# Redesigning a nanobody against a DNA-binding protein

The starting design is a 120-residue nanobody that the prediction cannot place with confidence on its target, a DNA-binding protein.

Target: MKQRKIPLRKSVVSGEMKPKKEMVRITRSKEGEVSIDPTGKMPGRGAYVSLEPEEVQQAWDKKILDRVLETTLTDEFYQELLDYVTHQKARKELFGK

Starting nanobody: QVQLVESGGGLVQAGGSLRLSCAASGFTFSKSDMGWYRQAPGKQRELVAAISFTGKTDYADFVEGRFTISRGNAKNTVYLQMNSLSVEDTAVYYCATYTYNPKYPGRWYWGQGTQVTVSS

Modelled complex:
């Protein structure tokens, strides 16, 4: 059996290990700015969540990213993250990306 | 609630054309990617065409340039123009989308389908 080894990351919401390509990183810069990090290469403190809208909703309800990134995330940011993840999930299924 | 309603199917002779429509409601259509799928008797359902909310399209290889997906955001409708039909295109055609908001669980939503039958 020859299965390619794929980089894994742990979701800060579910604790599950998943392929990095099925996740999205949220990054807090040293200046304190929080952003969605599509490449996973932005400098700063990062946290991964799955490309699952329900997981992002749980993070929003319980302010999980606020705790992990040690800062306050706005409702507007959580809404942006939810929209991003929902779009990425649909895009992956329809376009294979 | 999310609703997708396909129409425009029917019986057509080989070489003919049909235009399918899918009327959508209950979600933000202009921000949603849409797909057309088909399922023939005894076969697995397969993607036919997809269109992004920005208008980017993609097609299954078997389409071979014969079908065109398009969207009318003002009418919340996605279309599939099918030309040069053959018997192998006989199937039930479904439109589908994935969407989420706090009031509805994130999942794929499907219409009831419209039958396309191509006779030789």
């Amino acid at each position: 059996m020859k299965q390619r080894k794929i980089p894994l990351r742990k979701s800060v919401v579910s604790g599950e290990m998943k392929p990095k390509k099925e996740m999205v990183r949220i990054t807090r810069s040293k200046e304190g700015e929080v952003s969605i990090d599509p490449t996973g290469k932005m400098p700063g403190r990062g946290a991964y969540v799955s490309l699952e809208p329900e997981e992002v909703q749980q993070a929003w309800d319980k302010k999980i990213l606020d705790r992990v990134l040690e800062t306050t995330l706005t409702d507007e940011f959580y809404q942006e993250l939810l929209d991003y993840v929902t779009h990425q999930k649909a895009r992956k299924e329809l376009f294979g990306k | 609630q999310v609703q997708l309603v396909e129409s425009g199917g029917g019986l057509v002779q080989a070489g003919g054309s049909l235009r399918l429509s899918c009327a959508a409601s209950g979600f933000t259509f202009s921000k949603s990617d849409m797909g057309w799928y088909r399922q023939a008797p005894g076969k697995q359902r397969e993607l036919v065409a997809a269109i992004s909310f920005t208008g980017k399209t993609d097609y299954a290889d078997f389409v071979e340039g014969r079908f065109t997906i398009s969207r009318g955001n003002a009418k919340n409708t996605v279309y599939l123009q099918m030309n040069s039909l053959s018997v192998e295109d006989t199937a039930v055609y479904y439109c589908a989308t994935y969407t989420y908001n706090p009031k509805y669980p994130g999942r794929w939503y499907w219409g009831q389908g419209t039958q396309v039958t191509v006779s030789s």

All structures and binding changes here are computed, with nothing measured in the lab. Residues are numbered sequentially along each chain, not by an antibody scheme.

## Trial 1: Position 58

D to N at position 58, a CDR2 residue with no known contacts: keep or toss?

Toss; predicted binding worsens. The nanobody still has no reliable placement, so contacts cannot explain why.

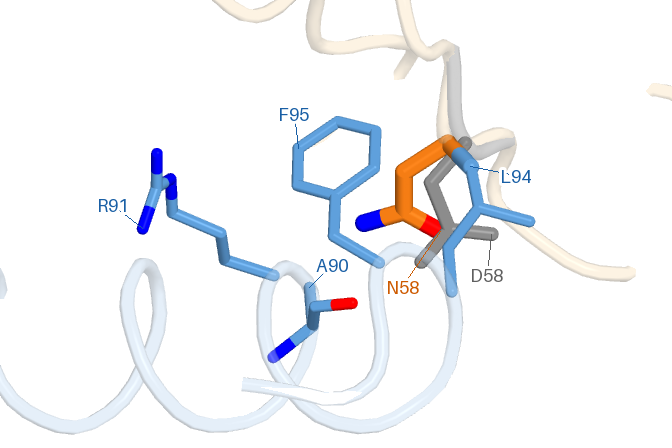
D to N at position 58 near target L94 and F95, with the old side chain gray, the new one orange and target residues blue. Only one of the repeated predictions is pictured each time, with dashes for its possible hydrogen bonds; the text counts only contacts that most of the models share.

## Trial 2: Positions 33, 52 and 98

Would D to S at position 33 (CDR1), S to K at position 52 (CDR2) and Y to R at position 98 (CDR3), none with established contacts, hurt binding?

Yes, the combination is predicted to hurt. The pose stays uncertain, and no single mutation can be blamed.

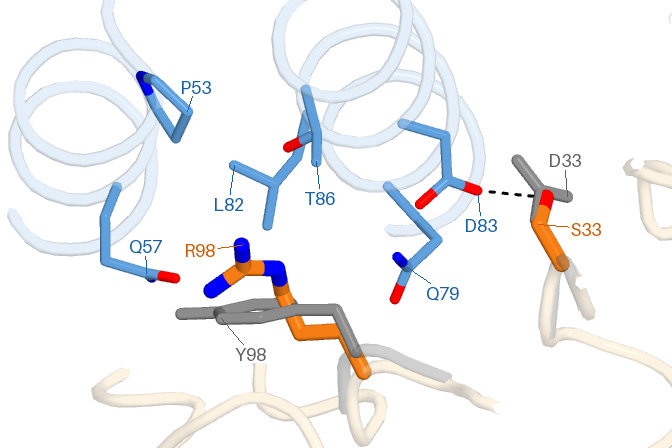
Y to R at position 98 and D to S at position 33, with target P53, D83 and T86.

## Trial 3: Positions 50 and 108

With contacts still unknown, is A to D at position 50 (CDR2) plus W to F at position 108 (CDR3) affinity-enhancing, affinity-reducing or neutral?

Affinity-reducing, as modelled. No dependable interface emerges to suggest a reason.

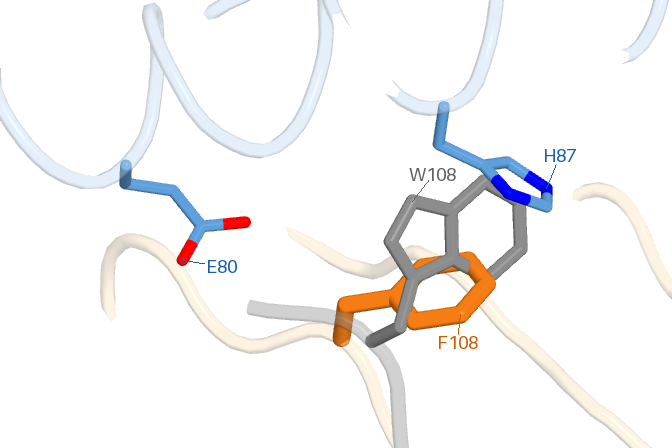
W to F at position 108, with target E80 and H87.

## Trial 4: Positions 33, 58 and 106

Can you tell whether D to Y at position 33, D to N at position 58 and G to A at position 106 (CDR3), all without known partners, damage binding?

Predicted binding benefits, and this becomes the best design so far. The nanobody now settles on a helical surface. Its Y33 lies against target A90, R91, L94 and F95, and its A106 meets target P53. Its N58 hydrogen-bonds to the backbone of target L94 and touches F95.

An aromatic ring plausibly suits this largely nonpolar patch better than aspartate. N58 alone was unhelpful, so the gain needs at least one of the other mutations, but their shares are unknown.

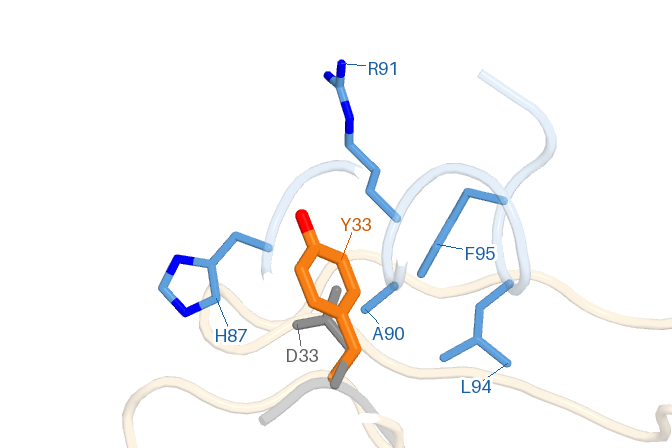
D to Y at position 33, with target A90, R91, L94 and F95.

## Trial 5: Position 58

Binder N58 bonds to the backbone of target L94 and touches F95. N to I at position 58: keep or toss?

Toss; predicted binding falls sharply. The pose becomes uncertain, possibly because isoleucine's side chain cannot make that hydrogen bond.

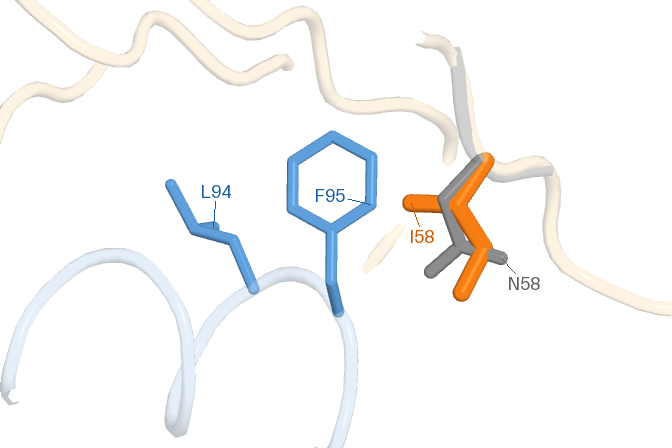
N to I at position 58, with target L94 and F95.

## Trial 6: Position 58

Would N to V at position 58, at the same contact with target L94 and F95, hurt binding?

Yes, it is predicted to hurt badly, and no clear pose remains. Valine is smaller than isoleucine but also nonpolar and branched near the backbone, suggesting that chemistry or shape matters more than size.

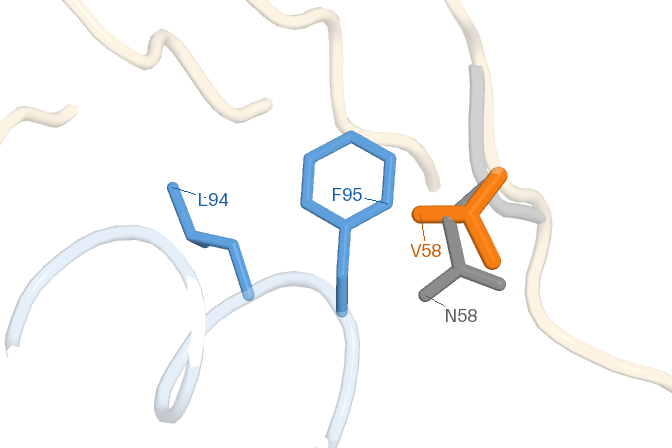
N to V at position 58, with target L94 and F95.

## Trial 7: Position 98

Binder Y98 rests against target P53, T86, K89 and A90. How would you classify Y to L at position 98?

About neutral for predicted affinity, so Y98 stays. Leucine loses target P53 but keeps the other contacts, while binder W108 gains a hydrogen bond to target E93. These changes may offset each other.

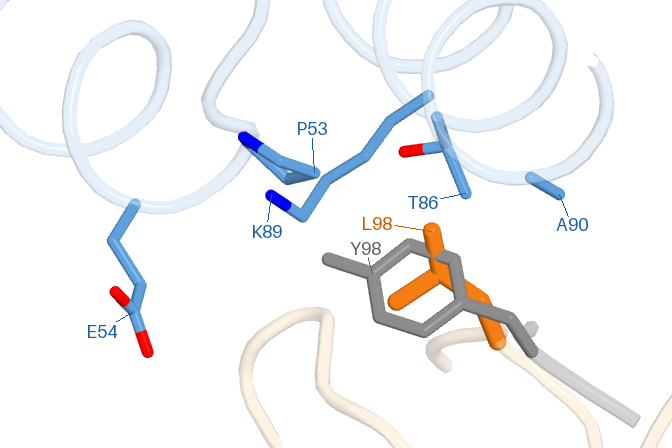
Y to L at position 98, with target P53, T86, K89 and A90.

## Trial 8: Positions 52, 58 and 100

Binder S52 touches target F95, and N58 holds target L94 and F95. In CDR3, Y100 hydrogen-bonds to target Q79 and D83 and lies against L82 and T86. Do S to R at position 52, N to V at position 58 and Y to R at position 100 damage the interface?

Yes, predicted binding suffers greatly, and the placement is unreliable. V58 was harmful alone and could account for this, so the trial says little about either arginine.

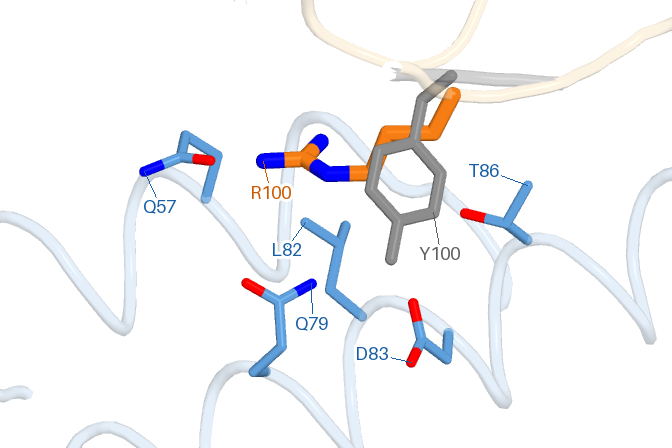
Y to R at position 100, with target Q79, L82, D83 and T86.

## Trial 9: Positions 58 and 106

Binder N58 contacts target L94 and F95, while A106 meets target P53. N to H at position 58 with A to W at position 106: keep or toss?

Toss; computed binding worsens, and the pose is in doubt. Either larger side chain might crowd the interface.

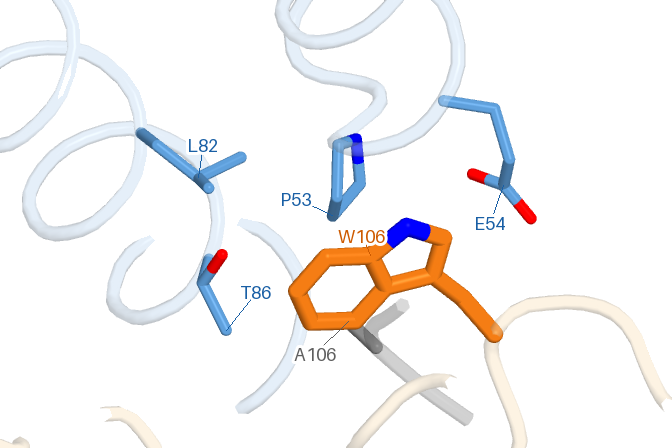
A to W at position 106, with target P53, E54, L82 and T86.

## Trial 10: Position 100

Binder Y100 hydrogen-bonds to target Q79 and D83 and touches L82 and T86. Would Y to R at position 100 hurt on its own?

No, it is predicted to help, and it joins the best design so far. R100 gives up the bond to target Q79 but forms a salt bridge with D83 and still lies along L82 and T86. Binder A106 also gains contact with target T86. Arginine probably suits this spot because its long stem packs while its positive tip pairs with the acid.

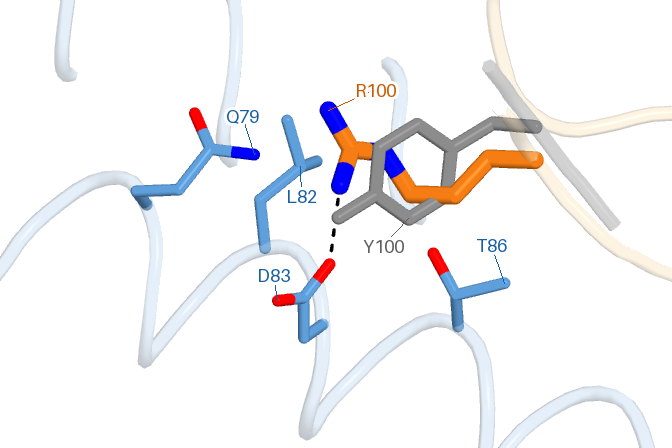
Y to R at position 100, with target Q79, L82, D83 and T86.

## Trial 11: Position 100

Binder R100 pairs with target D83 and rests on L82 and T86. Does R to K at position 100 enhance affinity, reduce it or leave it alone?

It strongly reduces predicted affinity, leaving no trustworthy pose. Positive charge alone seems insufficient. Arginine and tyrosine both offer a flat, hydrogen-bonding end that lysine lacks.

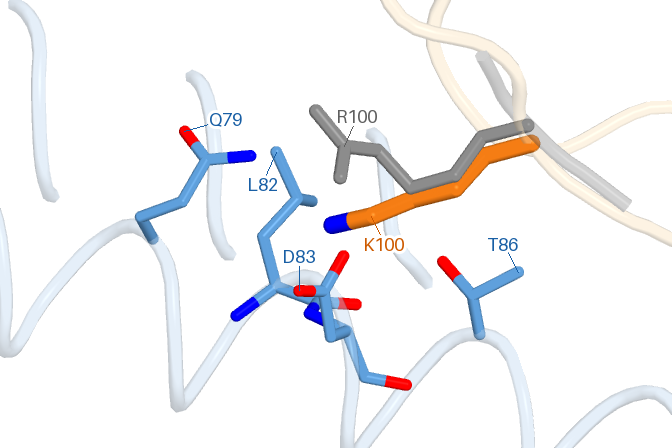
R to K at position 100, with target L82, D83 and T86.

## Trial 12: Positions 51 and 52

In CDR2, I51 grazes target F95 and S52 sits against it. Do I to P at position 51 and S to N at position 52 damage the interface?

Yes, modelled binding suffers severely, and the placement becomes unclear. Proline may distort the backbone, or asparagine may fit poorly beside target F95.

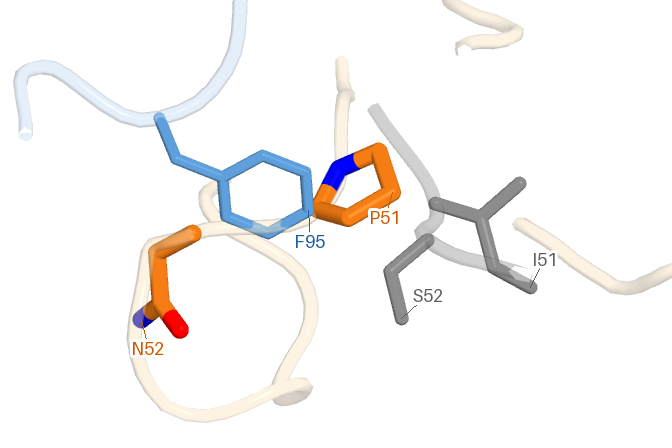
I to P at position 51 and S to N at position 52, with target F95.

## Trial 13: Position 53

Binder F53, in CDR2, has no consistent contact with the target. F to D at position 53: keep or toss?

Toss; predicted binding is far worse, with no settled pose. The contacts do not explain this loss.

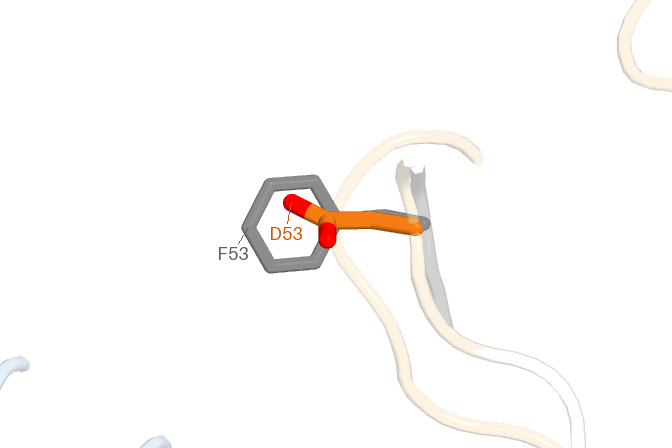
F to D at position 53, with no target residue close enough to draw.

## Trial 14: Positions 34, 56 and 57

M34 in CDR1 only brushes target L94, as K56 and T57 in CDR2 do target F95. Would M to V at position 34, K to L at position 56 and T to R at position 57 hurt?

Yes, they are predicted to hurt greatly, and the pose turns unreliable. Such light contacts explain little, though position 34 usually faces a nanobody's core and might influence neighboring Y33.

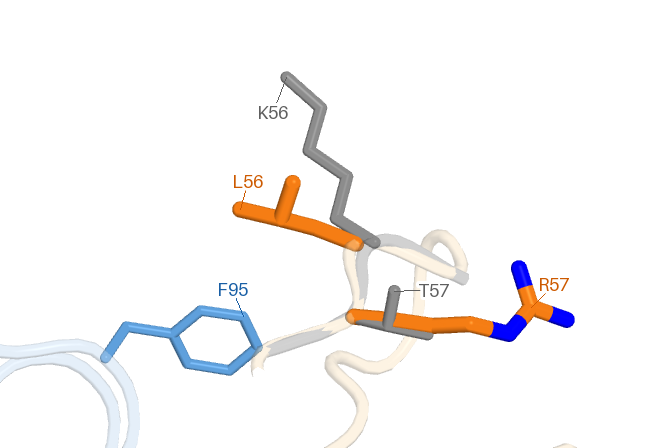
K to L at position 56 and T to R at position 57, with target F95.

## Trial 15: Positions 53 and 56

Binder F53 lacks a steady partner, and K56 grazes target F95. How would you classify F to D at position 53 with K to E at position 56?

Affinity-enhancing in the prediction, and both enter the best design so far. D53 touches and hydrogen-bonds to target H87. E56 lies against target F95 and forms a salt bridge with K97.

D53 alone did badly, so E56 makes the difference here. Its attraction to target K97 may hold the loop where D53 becomes useful, though E56 is not tested alone.

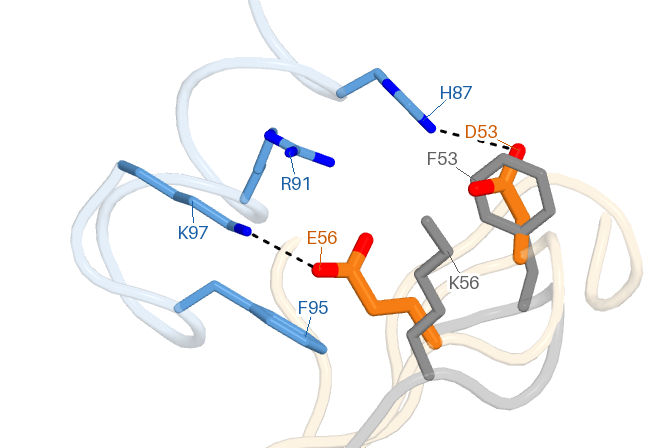
F to D at position 53 and K to E at position 56, with target H87, F95 and K97.

## Trial 16: Position 103

Binder K103, in CDR3, makes no lasting target contact. Can you tell whether K to G at position 103 damages the interface?

Predicted binding benefits, and the mutation is carried forward. G103 has no steady partner either, so contacts do not explain the gain. Glycine may let the loop bend more comfortably.

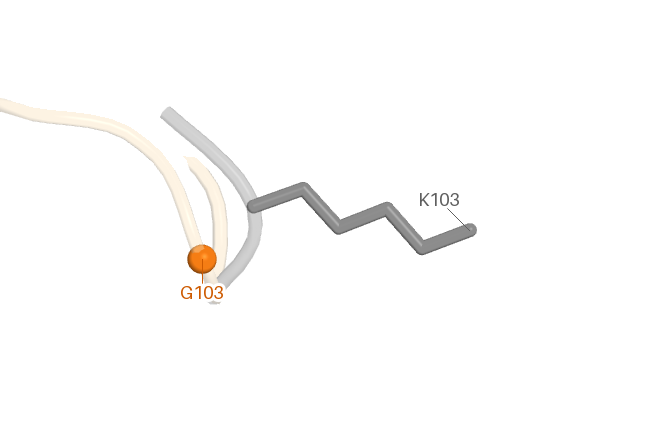
K to G at position 103, with no target residue close enough to draw.

## Trial 17: Positions 57, 98 and 100

Binder T57 brushes target F95, Y98 covers target P53, T86, K89 and A90, and R100 pairs with target D83. T to A at position 57, Y to L at position 98 and R to W at position 100: keep or toss?

Toss; computed binding drops steeply, and the pose is uncertain. L98 was tolerated earlier, so losing arginine's salt bridge is a plausible cause, though it is not isolated.

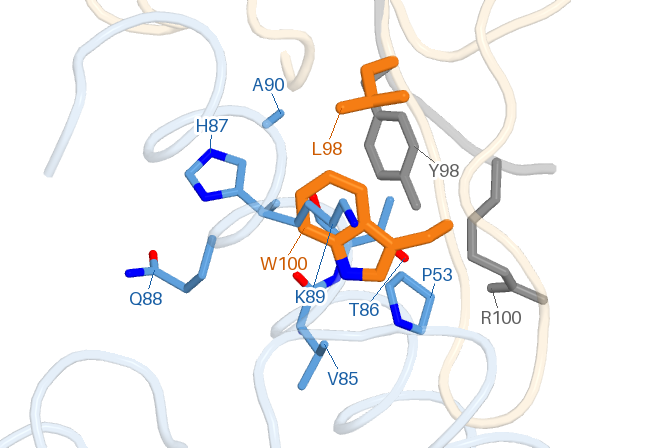
Y to L at position 98 and R to W at position 100, with target P53, T86, K89 and A90.

## What does this target want from a binder?

The best design overall comes from trial 16. It carries Y33, D53, E56, N58, R100, G103 and A106, has a confidently modelled interface, and is predicted to bind far better than the start.

Final nanobody: QVQLVESGGGLVQAGGSLRLSCAASGFTFSKSYMGWYRQAPGKQRELVAAISDTGETNYADFVEGRFTISRGNAKNTVYLQMNSLSVEDTAVYYCATYTRNPGYPARWYWGQGTQVTVSS

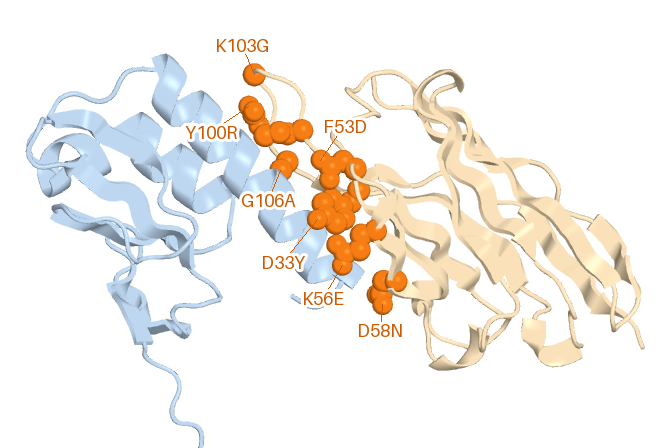
The final complex, with the target pale blue, the binder pale orange and side chains that differ from the start as orange spheres.

The predictions favor a largely nonpolar cradle around target L94 and F95, built from the binder's aromatic Y33 and W108, framework Y37 and L47, and small A50 and S52. Nearby, a sizable hydrophobic residue at binder position 98, tyrosine or leucine, covers target T86, K89 and A90, while small A106 meets target P53 and T86.

Around that packing, they favor specific polar partners: N58 for the backbone of target L94, R100 for target D83, and E56 for target K97, accompanied by D53 for target H87. Glycine is preferred to lysine at position 103.

They disfavor isoleucine or valine at 58, lysine at 100, and aspartate at 53 while 56 remains lysine. Proline at 51 and tryptophan at 100 or 106 are suspect, though tested only in combinations. Context matters, since two mutations in the final design fare worse when tried alone.